Scientist: The target is the cyanophage baseplate Pam3 plug gp18 domain-containing protein from Bacillota.

Target sequence: MRDRIIVKKELIPYGFNIALGKDKFNMRFAYNKRADLFTVSLYRDGKLLCHAEPIVYGVPLFRDIYESGVFPMPDIVPLDESGQEQAVTWENFGETVFLTIDNGK

Starting nanobody, numbered sequentially: EVQLVESGGGLVQPGGSLTLSCAASGFTFDDYNMAWYRQAPGKKRELVAGVISLGFAYYMDSVKGRFTISRDNAKNSVYLQMNSLRAEDTAVYYCAAEHMTDSGKSYWGQGTLVTVSS

Structure prediction before any mutation:
């Protein structure tokens, strides 16, 4: 079972500092109620690296714009590891669907 | 060795005020969200308030407007200012350092007793 980033959906919009691999980042979460869509913005050392990345089931975060040494090395993938869910929704985020961390493929 | 040492608990009258303090050592304080929990006799432990390293604070509904959480990263300390205390606030209050991932270890203090009684 993969490690997981703990997000308290009831506090959204909010953010926190987090160590991912050997590096420290800031993640800031938002929720678009109309679209039933969570997003995350990523910062490093106060610099915005990615604004409002959609949190989509099974899609690794930040991979379209990834730069080694700049972005988090681990894959961060929204998943239900039990295989029961097929999407990220308000109802299941942080309950059955989690931001999983994959440090080694 | 990680330590979270709470202080400031005591006996106080209803409507009174009290400040709890928690001194932390043995870990990188800035990497943790800090929180206060409380547990009354015979009840489950419950979150009272939390504050992330960036200073964002959050509260359970019953304490909003009465309690204020803050942190001082330079002193590795977190505080809970409790105003307008009620008998229902009587509990052991615990300082907690919460990691942002499941695999990260969270830490707890030993608790400080707050008694609100006439």
């Amino acid at each position: 079972m993969r490690d997981r980033i703990i997000v308290k959906k009831e506090l959204i919009p909010y953010g926190f500092n987090i160590a991912l691999g050997k590096d420290k980042f800031n993640m800031r979460f938002a929720y678009n109620k109309r679209a039933d869509l969570f997003t995350v913005s990523l910062y490093r050392d106060g610099k915005l690296l990615c604004h409002a990345e959609p949190i989509v089931y099974g899609v690794p975060l930040f991979r379209d714009i990834y730069e080694s040494g700049v972005f988090p090395m681990p894959d961060i993938v929204p998943l239900d590891e039990s295989g029961q869910e097929q999407a990220v929704t308000w109802e299941n985020f942080g309950e059955t669907v989690f931001l999983t961390i994959d440090n080694g493929k | 060795e990680v330590q979270l040492v709470e202080s400031g608990g005591g006996l106080v009258q209803p409507g009174g005020s009290l400040t709890l303090s928690c001194a932390a050592s043995g870990f990188t304080f800035d990497d943790y969200n800090m929180a206060w929990y409380r547990q009354a006799p015979g009840k489950k432990r419950e979150l009272v308030a939390g504050v992330i390293s960036l200073g964002f604070a959050y509260y359970m509904d019953s304490v909003k407007g009465r309690f204020t959480i803050s942190r001082d990263n330079a002193k590795n300390s977190v505080y809970l200012q409790m105003n307008s205390l009620r008998a229902e606030d009587t509990a052991v209050y615990y300082c907690a350092a919460e990691h942002m991932t499941d695999s990260g270890k969270s830490y707890w203090g030993q608790g400080t007793l707050v008694t609100v009684s006439s």

All structures and binding outcomes here are computed predictions, not measurements.

Does changing the binder's aspartate 102 to proline leave the target bound more firmly?

Colleague: No, the predicted binding is less firm. Asp102, in CDR3, makes backbone hydrogen bonds to the target's Asp3 and Arg4 and rests against Arg4. With proline, no reliable binding pose emerges. Proline lacks an amide hydrogen and restricts the backbone, which probably suits this pairing poorly.

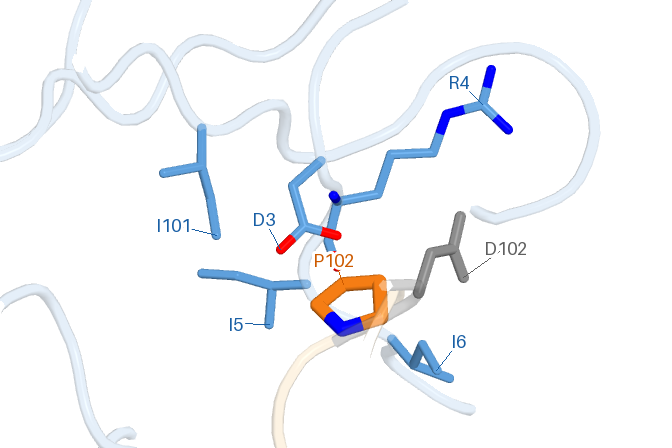
Aspartate 102 to proline, overlaid on the earlier pose, with the old side chain gray, the new one orange and target residues including Asp3 and Arg4 blue. Each close-up shows one of several predicted models, with close polar atoms joined by dashes; the text counts only contacts that most of the models share.

Scientist: Does methionine 100 to phenylalanine gain affinity?

Colleague: No, it reduces predicted affinity. The binder's Met100, also in CDR3, pairs its backbone with that of the target's Ile6 and lies against Phe16 and Ile18. The variant cannot be placed with confidence. This patch is hydrophobic, but a rigid ring may not fit where a flexible chain does.

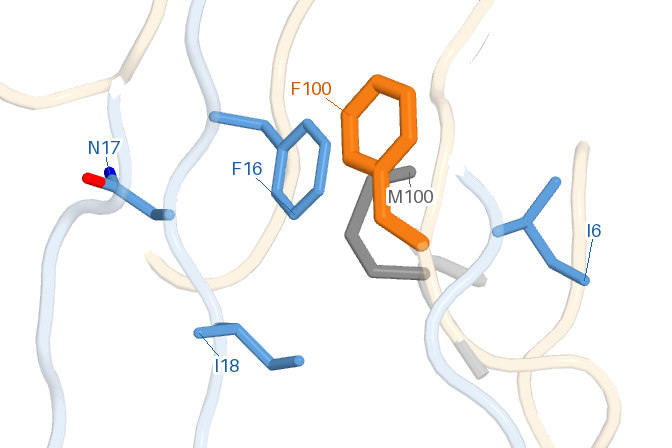
Methionine 100 to phenylalanine, beside the target's Ile6, Phe16 and Ile18.

Scientist: Should serine 103 to asparagine be considered a downgrade?

Colleague: Yes, a predicted downgrade. Ser103 in CDR3 sits against the target's Asp3 and hydrogen bonds to it through both backbone and side chain. The asparagine variant has no dependable pose. Its amide can also donate hydrogen bonds, so the longer reach may be the difficulty.

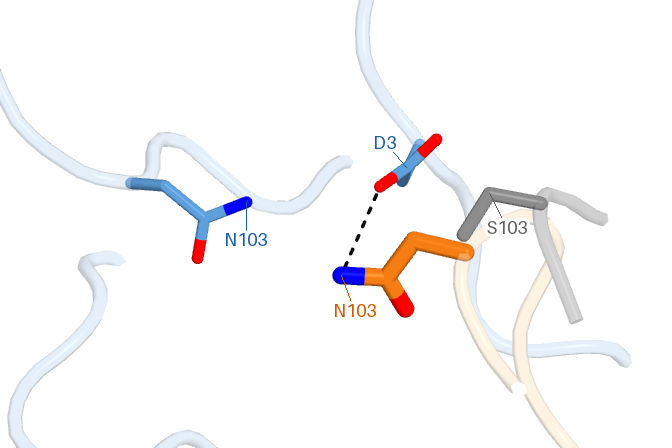
Serine 103 to asparagine, with the target's Asp3 and its own Asn103.

Scientist: I'm worried methionine 100 to isoleucine might wreck binding. Should I be?

Colleague: Yes, binding is predicted to worsen, so the starting design stays. Where methionine engages the target's Ile6, Phe16 and Ile18, isoleucine leaves the pose uncertain. It is hydrophobic too, but shorter and branched near the backbone, again suggesting that shape matters.

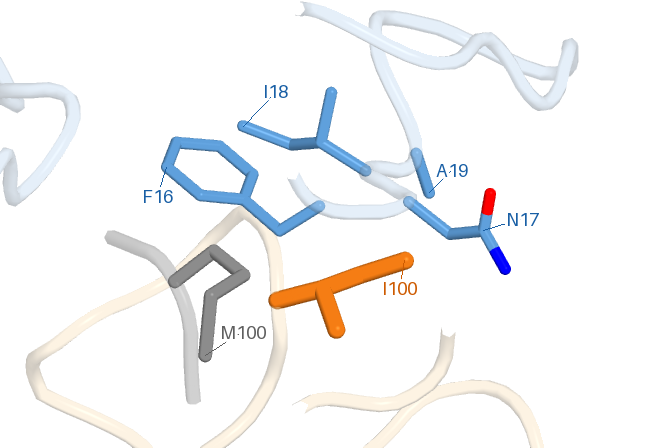
Methionine 100 to isoleucine, overlaid on the earlier pose near the target's Phe16 and Ile18.

Scientist: I'm curious whether histidine 99 to leucine holds the target more firmly.

Colleague: Yes, more firmly in the prediction, and the change is carried forward. Either residue at this CDR3 position only grazes the target's Ile6, and the binder's Thr101 loses its hydrogen bond to the target's Asp3. The contacts don't explain the gain; leucine might help the loop settle.

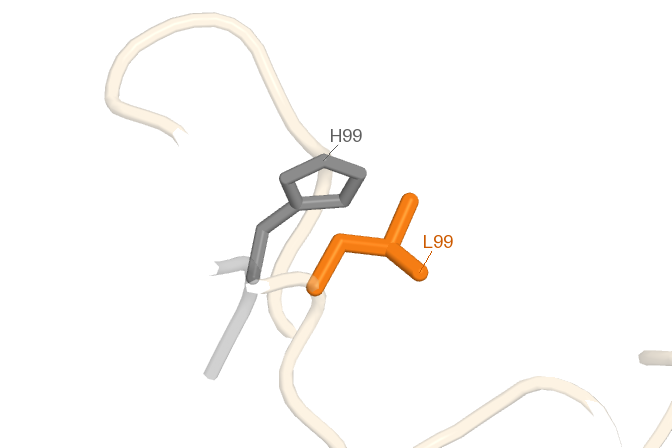
Histidine 99 to leucine, with no target residue near enough to draw.

Scientist: With Leu99 in place, does tyrosine 58 to leucine raise affinity?

Colleague: No, computed affinity falls. Tyr58 in CDR2 leans on the target's Leu11, in a helix, and Tyr14, in a strand. With leucine, the binder finds no convincing placement. The smaller side chain may be unable to span that surface as a ring does.

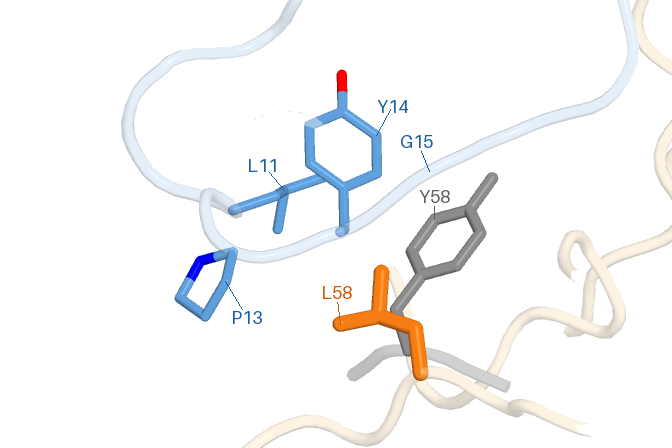
Tyrosine 58 to leucine, near the target's Leu11 and Tyr14.

Scientist: Is aspartate 102 to tyrosine a step down from the best design so far?

Colleague: Yes, it is modelled as a step down. Tyrosine keeps the backbone hydrogen bonds to the target's Asp3 and Arg4 and still lies against Arg4. It also removes a negative charge close to Asp3, which ought to help, so these contacts leave the loss unexplained.

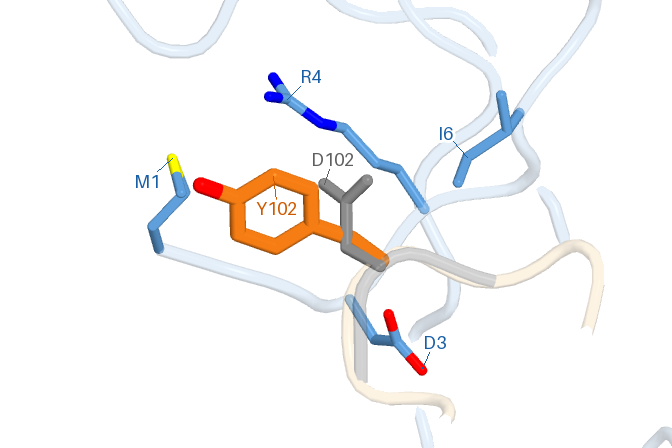
Aspartate 102 to tyrosine, beside the target's Met1, Asp3 and Arg4.

Scientist: Should I worry about leucine 54 to aspartate?

Colleague: No, it seems to leave predicted binding alone. Neither residue at this CDR2 position makes a consistent target contact in this round, which may be why the added charge is tolerated. Leu54 stays.

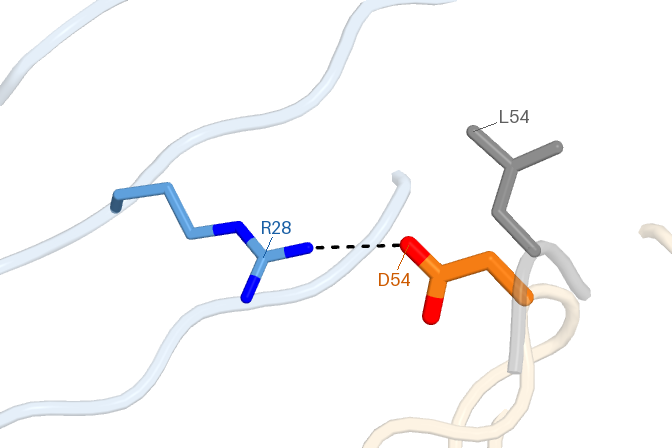
Leucine 54 to aspartate, with the target's Arg28.

Scientist: Does isoleucine 52 to proline give a firmer hold than the best design so far?

Colleague: Yes, a firmer hold is predicted, and Pro52 joins Leu99. Both isoleucine and proline touch the target's Phe16, so the differences lie elsewhere in CDR2. The binder's Leu54 gains a backbone hydrogen bond to the target's Asn26, while the binder's Phe56 leaves the target's Tyr14. A more compact residue may let the loop sit better against these strands.

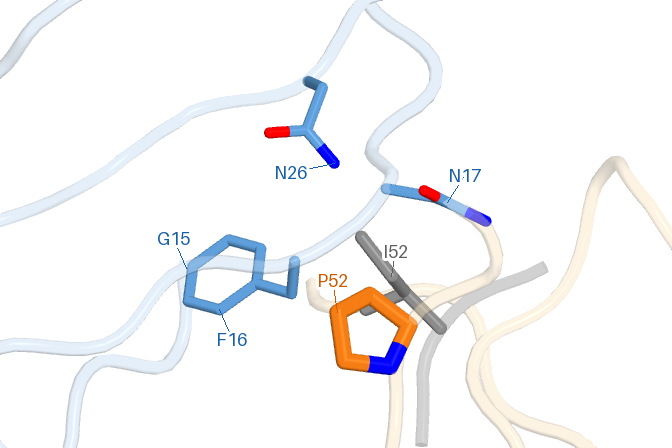
Isoleucine 52 to proline, near the target's Phe16, Asn17 and Asn26.

Scientist: Is tyrosine 58 to tryptophan a gain in affinity?

Colleague: No, predicted affinity is about unchanged, and Tyr58 stays. Tryptophan keeps the contacts with the target's Leu11 and Tyr14 and also reaches Phe16. Taken with the leucine result, this suggests that an aromatic face is useful here, while enlarging it adds little.

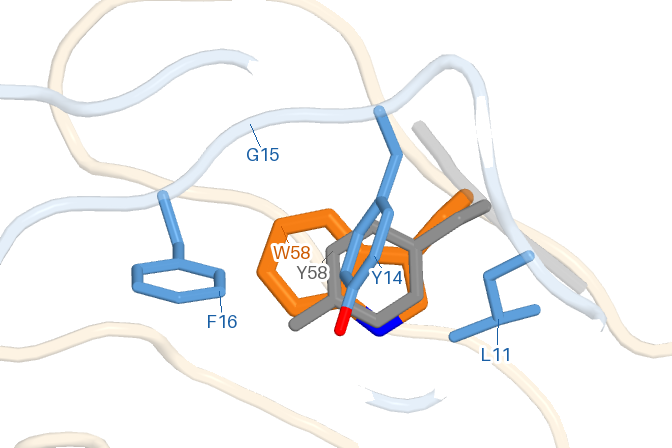
Tyrosine 58 to tryptophan, beside the target's Leu11, Tyr14 and Phe16.

Scientist: On the design carrying Pro52 and Leu99, is methionine 100 to isoleucine a downgrade?

Colleague: Yes, a large predicted downgrade. This time there is a pose to inspect: isoleucine retains methionine's backbone hydrogen bond with the target's Ile6 and its contact with Phe16, and adds packing against Ile6. Those contacts don't account for the drop. Branching may strain the loop, which would fit isoleucine losing in both settings.

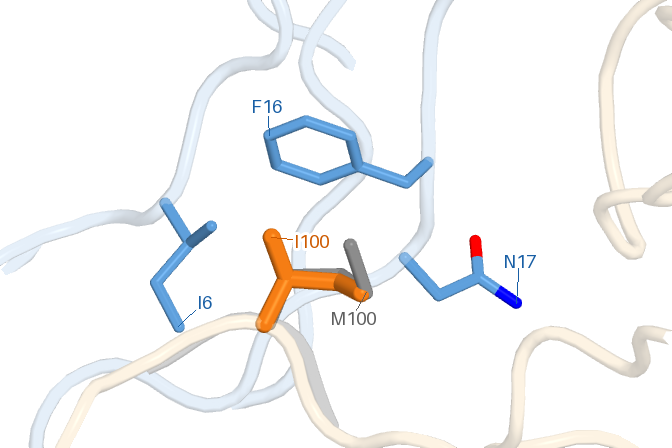
Methionine 100 to isoleucine, with the target's Ile6, Phe16 and Asn17.

Scientist: I'm worried asparagine 33 to methionine might hurt binding. Am I right to be?

Colleague: Yes, binding is expected to be far worse. Asn33 in CDR1 nestles against the target's Phe16 and Asn17 and hydrogen bonds to the Asn17 backbone. Methionine gives up all of that and touches the target's Lys8 instead. A short polar side chain probably suits this strand better than a long nonpolar one.

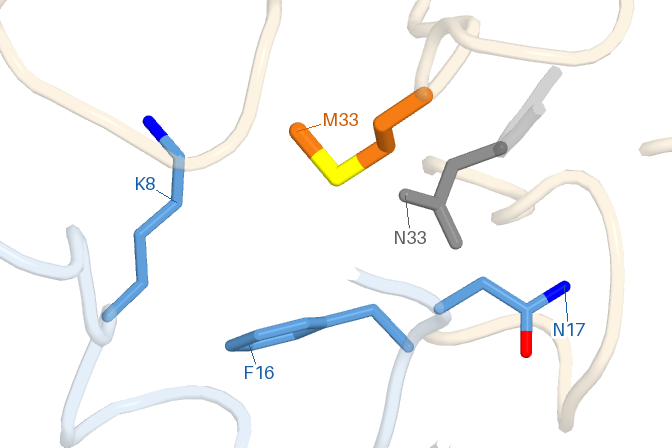
Asparagine 33 to methionine, near the target's Lys8, Phe16 and Asn17.

Scientist: Would threonine 101 to leucine bind the target more firmly?

Colleague: No, about as firmly by prediction, so Thr101 stays. This CDR3 threonine touches the target's Ile18, and leucine extends to Asp3 and Ile5 as well. The added hydrophobic contact might be offset by covering the charged Asp3.

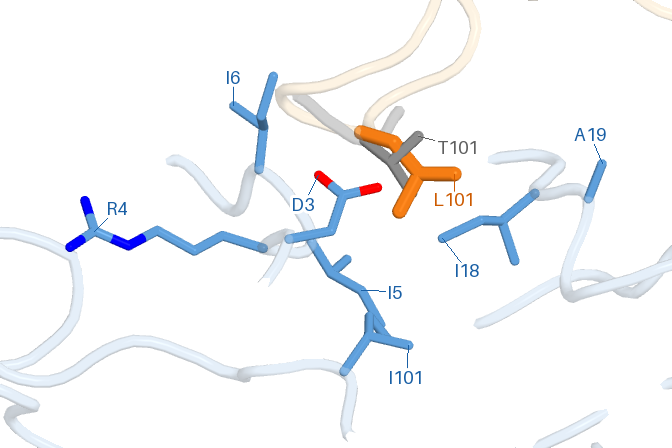
Threonine 101 to leucine, among target residues including Asp3, Ile5 and Ile18.

Scientist: Does asparagine 33 to tyrosine improve affinity?

Colleague: No, modelled affinity drops sharply. Asparagine's close fit against the target's Phe16 and Asn17 gives way to a complex with no trustworthy pose. Tyrosine and methionine differ chemically but are both larger than asparagine, so limited room is a plausible shared cause.

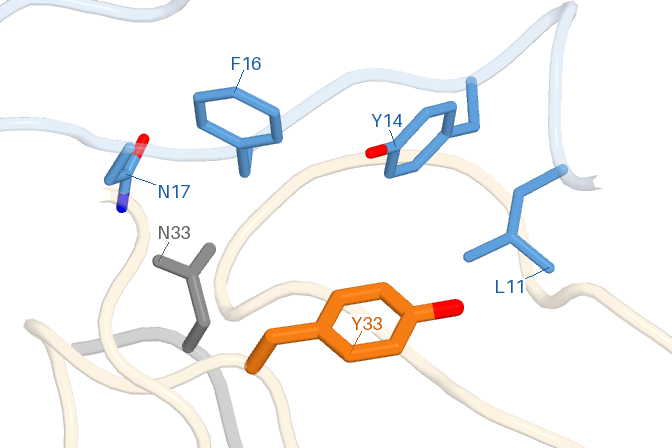
Asparagine 33 to tyrosine, with the target's Leu11, Tyr14, Phe16 and Asn17.

Scientist: Should we count aspartate 102 to tryptophan as a downgrade?

Colleague: No, it is predicted to be essentially a lateral move, and Asp102 stays. Tryptophan preserves the backbone hydrogen bonds to the target's Asp3 and Arg4 and the packing against Arg4, removes the like charge near Asp3, and reaches Met1. The binder's Thr101 also picks up the target's Ile101. None of this brings a net gain. Still, bulk alone seems unlikely to explain tyrosine's loss, although that was on an earlier design.

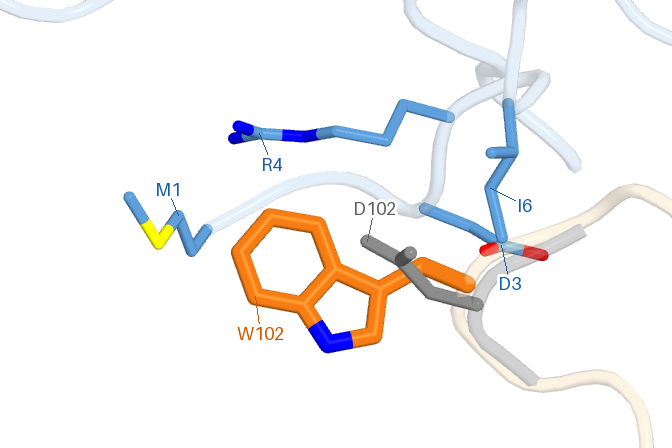
Aspartate 102 to tryptophan, beside the target's Met1, Asp3 and Arg4.

Scientist: Is there reason to worry about proline 52 to serine?

Colleague: No, it is predicted to enhance binding, and Ser52 is kept. Serine still touches the target's Phe16 and adds a hydrogen bond to Asn26, which proline's side chain cannot make. The binder's Ser53 also bonds to Asn26, and its Phe56 settles against the target's Gly15 and Tyr43. In exchange, the binder's Leu54 loses its backbone bond to Asn26, and its Asn33 loses the bond to the target's Asn17 backbone. A small polar residue seems to seat CDR2 better, and Asn33 may matter more for its fit than for that bond.

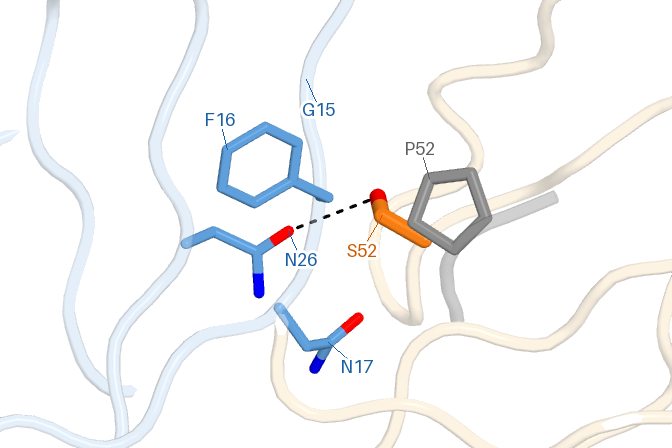
Proline 52 to serine, near the target's Gly15, Phe16 and Asn26.

Scientist: Which design comes out best overall?

Colleague: The one that differs from the start by histidine 99 to leucine and isoleucine 52 to serine. Its predicted binding is far better than the starting design's, and its interface is modelled with confidence.

Final sequence: EVQLVESGGGLVQPGGSLTLSCAASGFTFDDYNMAWYRQAPGKKRELVAGVSSLGFAYYMDSVKGRFTISRDNAKNSVYLQMNSLRAEDTAVYYCAAELMTDSGKSYWGQGTLVTVSS

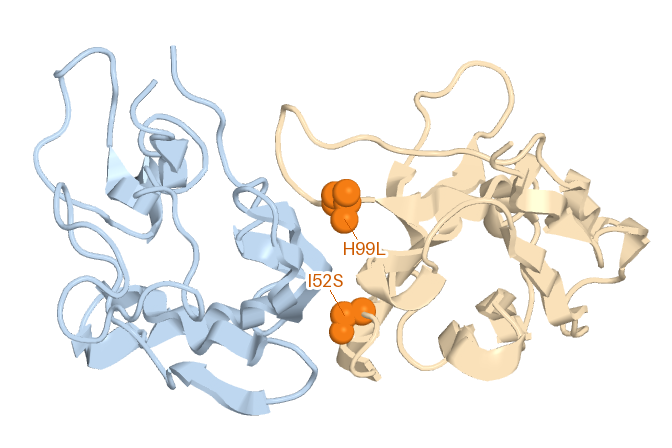
The whole final complex, with the target pale blue, the binder pale orange and the side chains that differ from the start as orange spheres.

Scientist: So what does this target want from a binder?

Colleague: The predictions favor a CDR3 whose backbone hydrogen bonds to the target's loop at Asp3, Arg4 and Ile6. They prefer flexible Met100 against the target's Phe16, small Ser103 bonding to the target's Asp3, and leucine over histidine at 99, despite its scant contact. Binder position 102 accepts aspartate or tryptophan, and 101 threonine or leucine.

Along the target's strands, they favor small polar binder residues: Asn33, Ser52 and Ser53, gathered around the target's Phe16, Asn17 and Asn26. An aromatic ring at binder position 58 covers the target's Leu11 and Tyr14. The binder's Asp31 forms a salt bridge with the target's Lys24, and its Phe56 lies against the target's Gly15, Arg28 and Tyr43, though no round varies positions 31, 53 or 56.

In the binder, the predictions argue against large residues at 33, leucine at 58, isoleucine or phenylalanine at 100, proline or tyrosine at 102, and asparagine at 103. Larger side chains that add contacts at 58, 101 or 102 bring no predicted gain.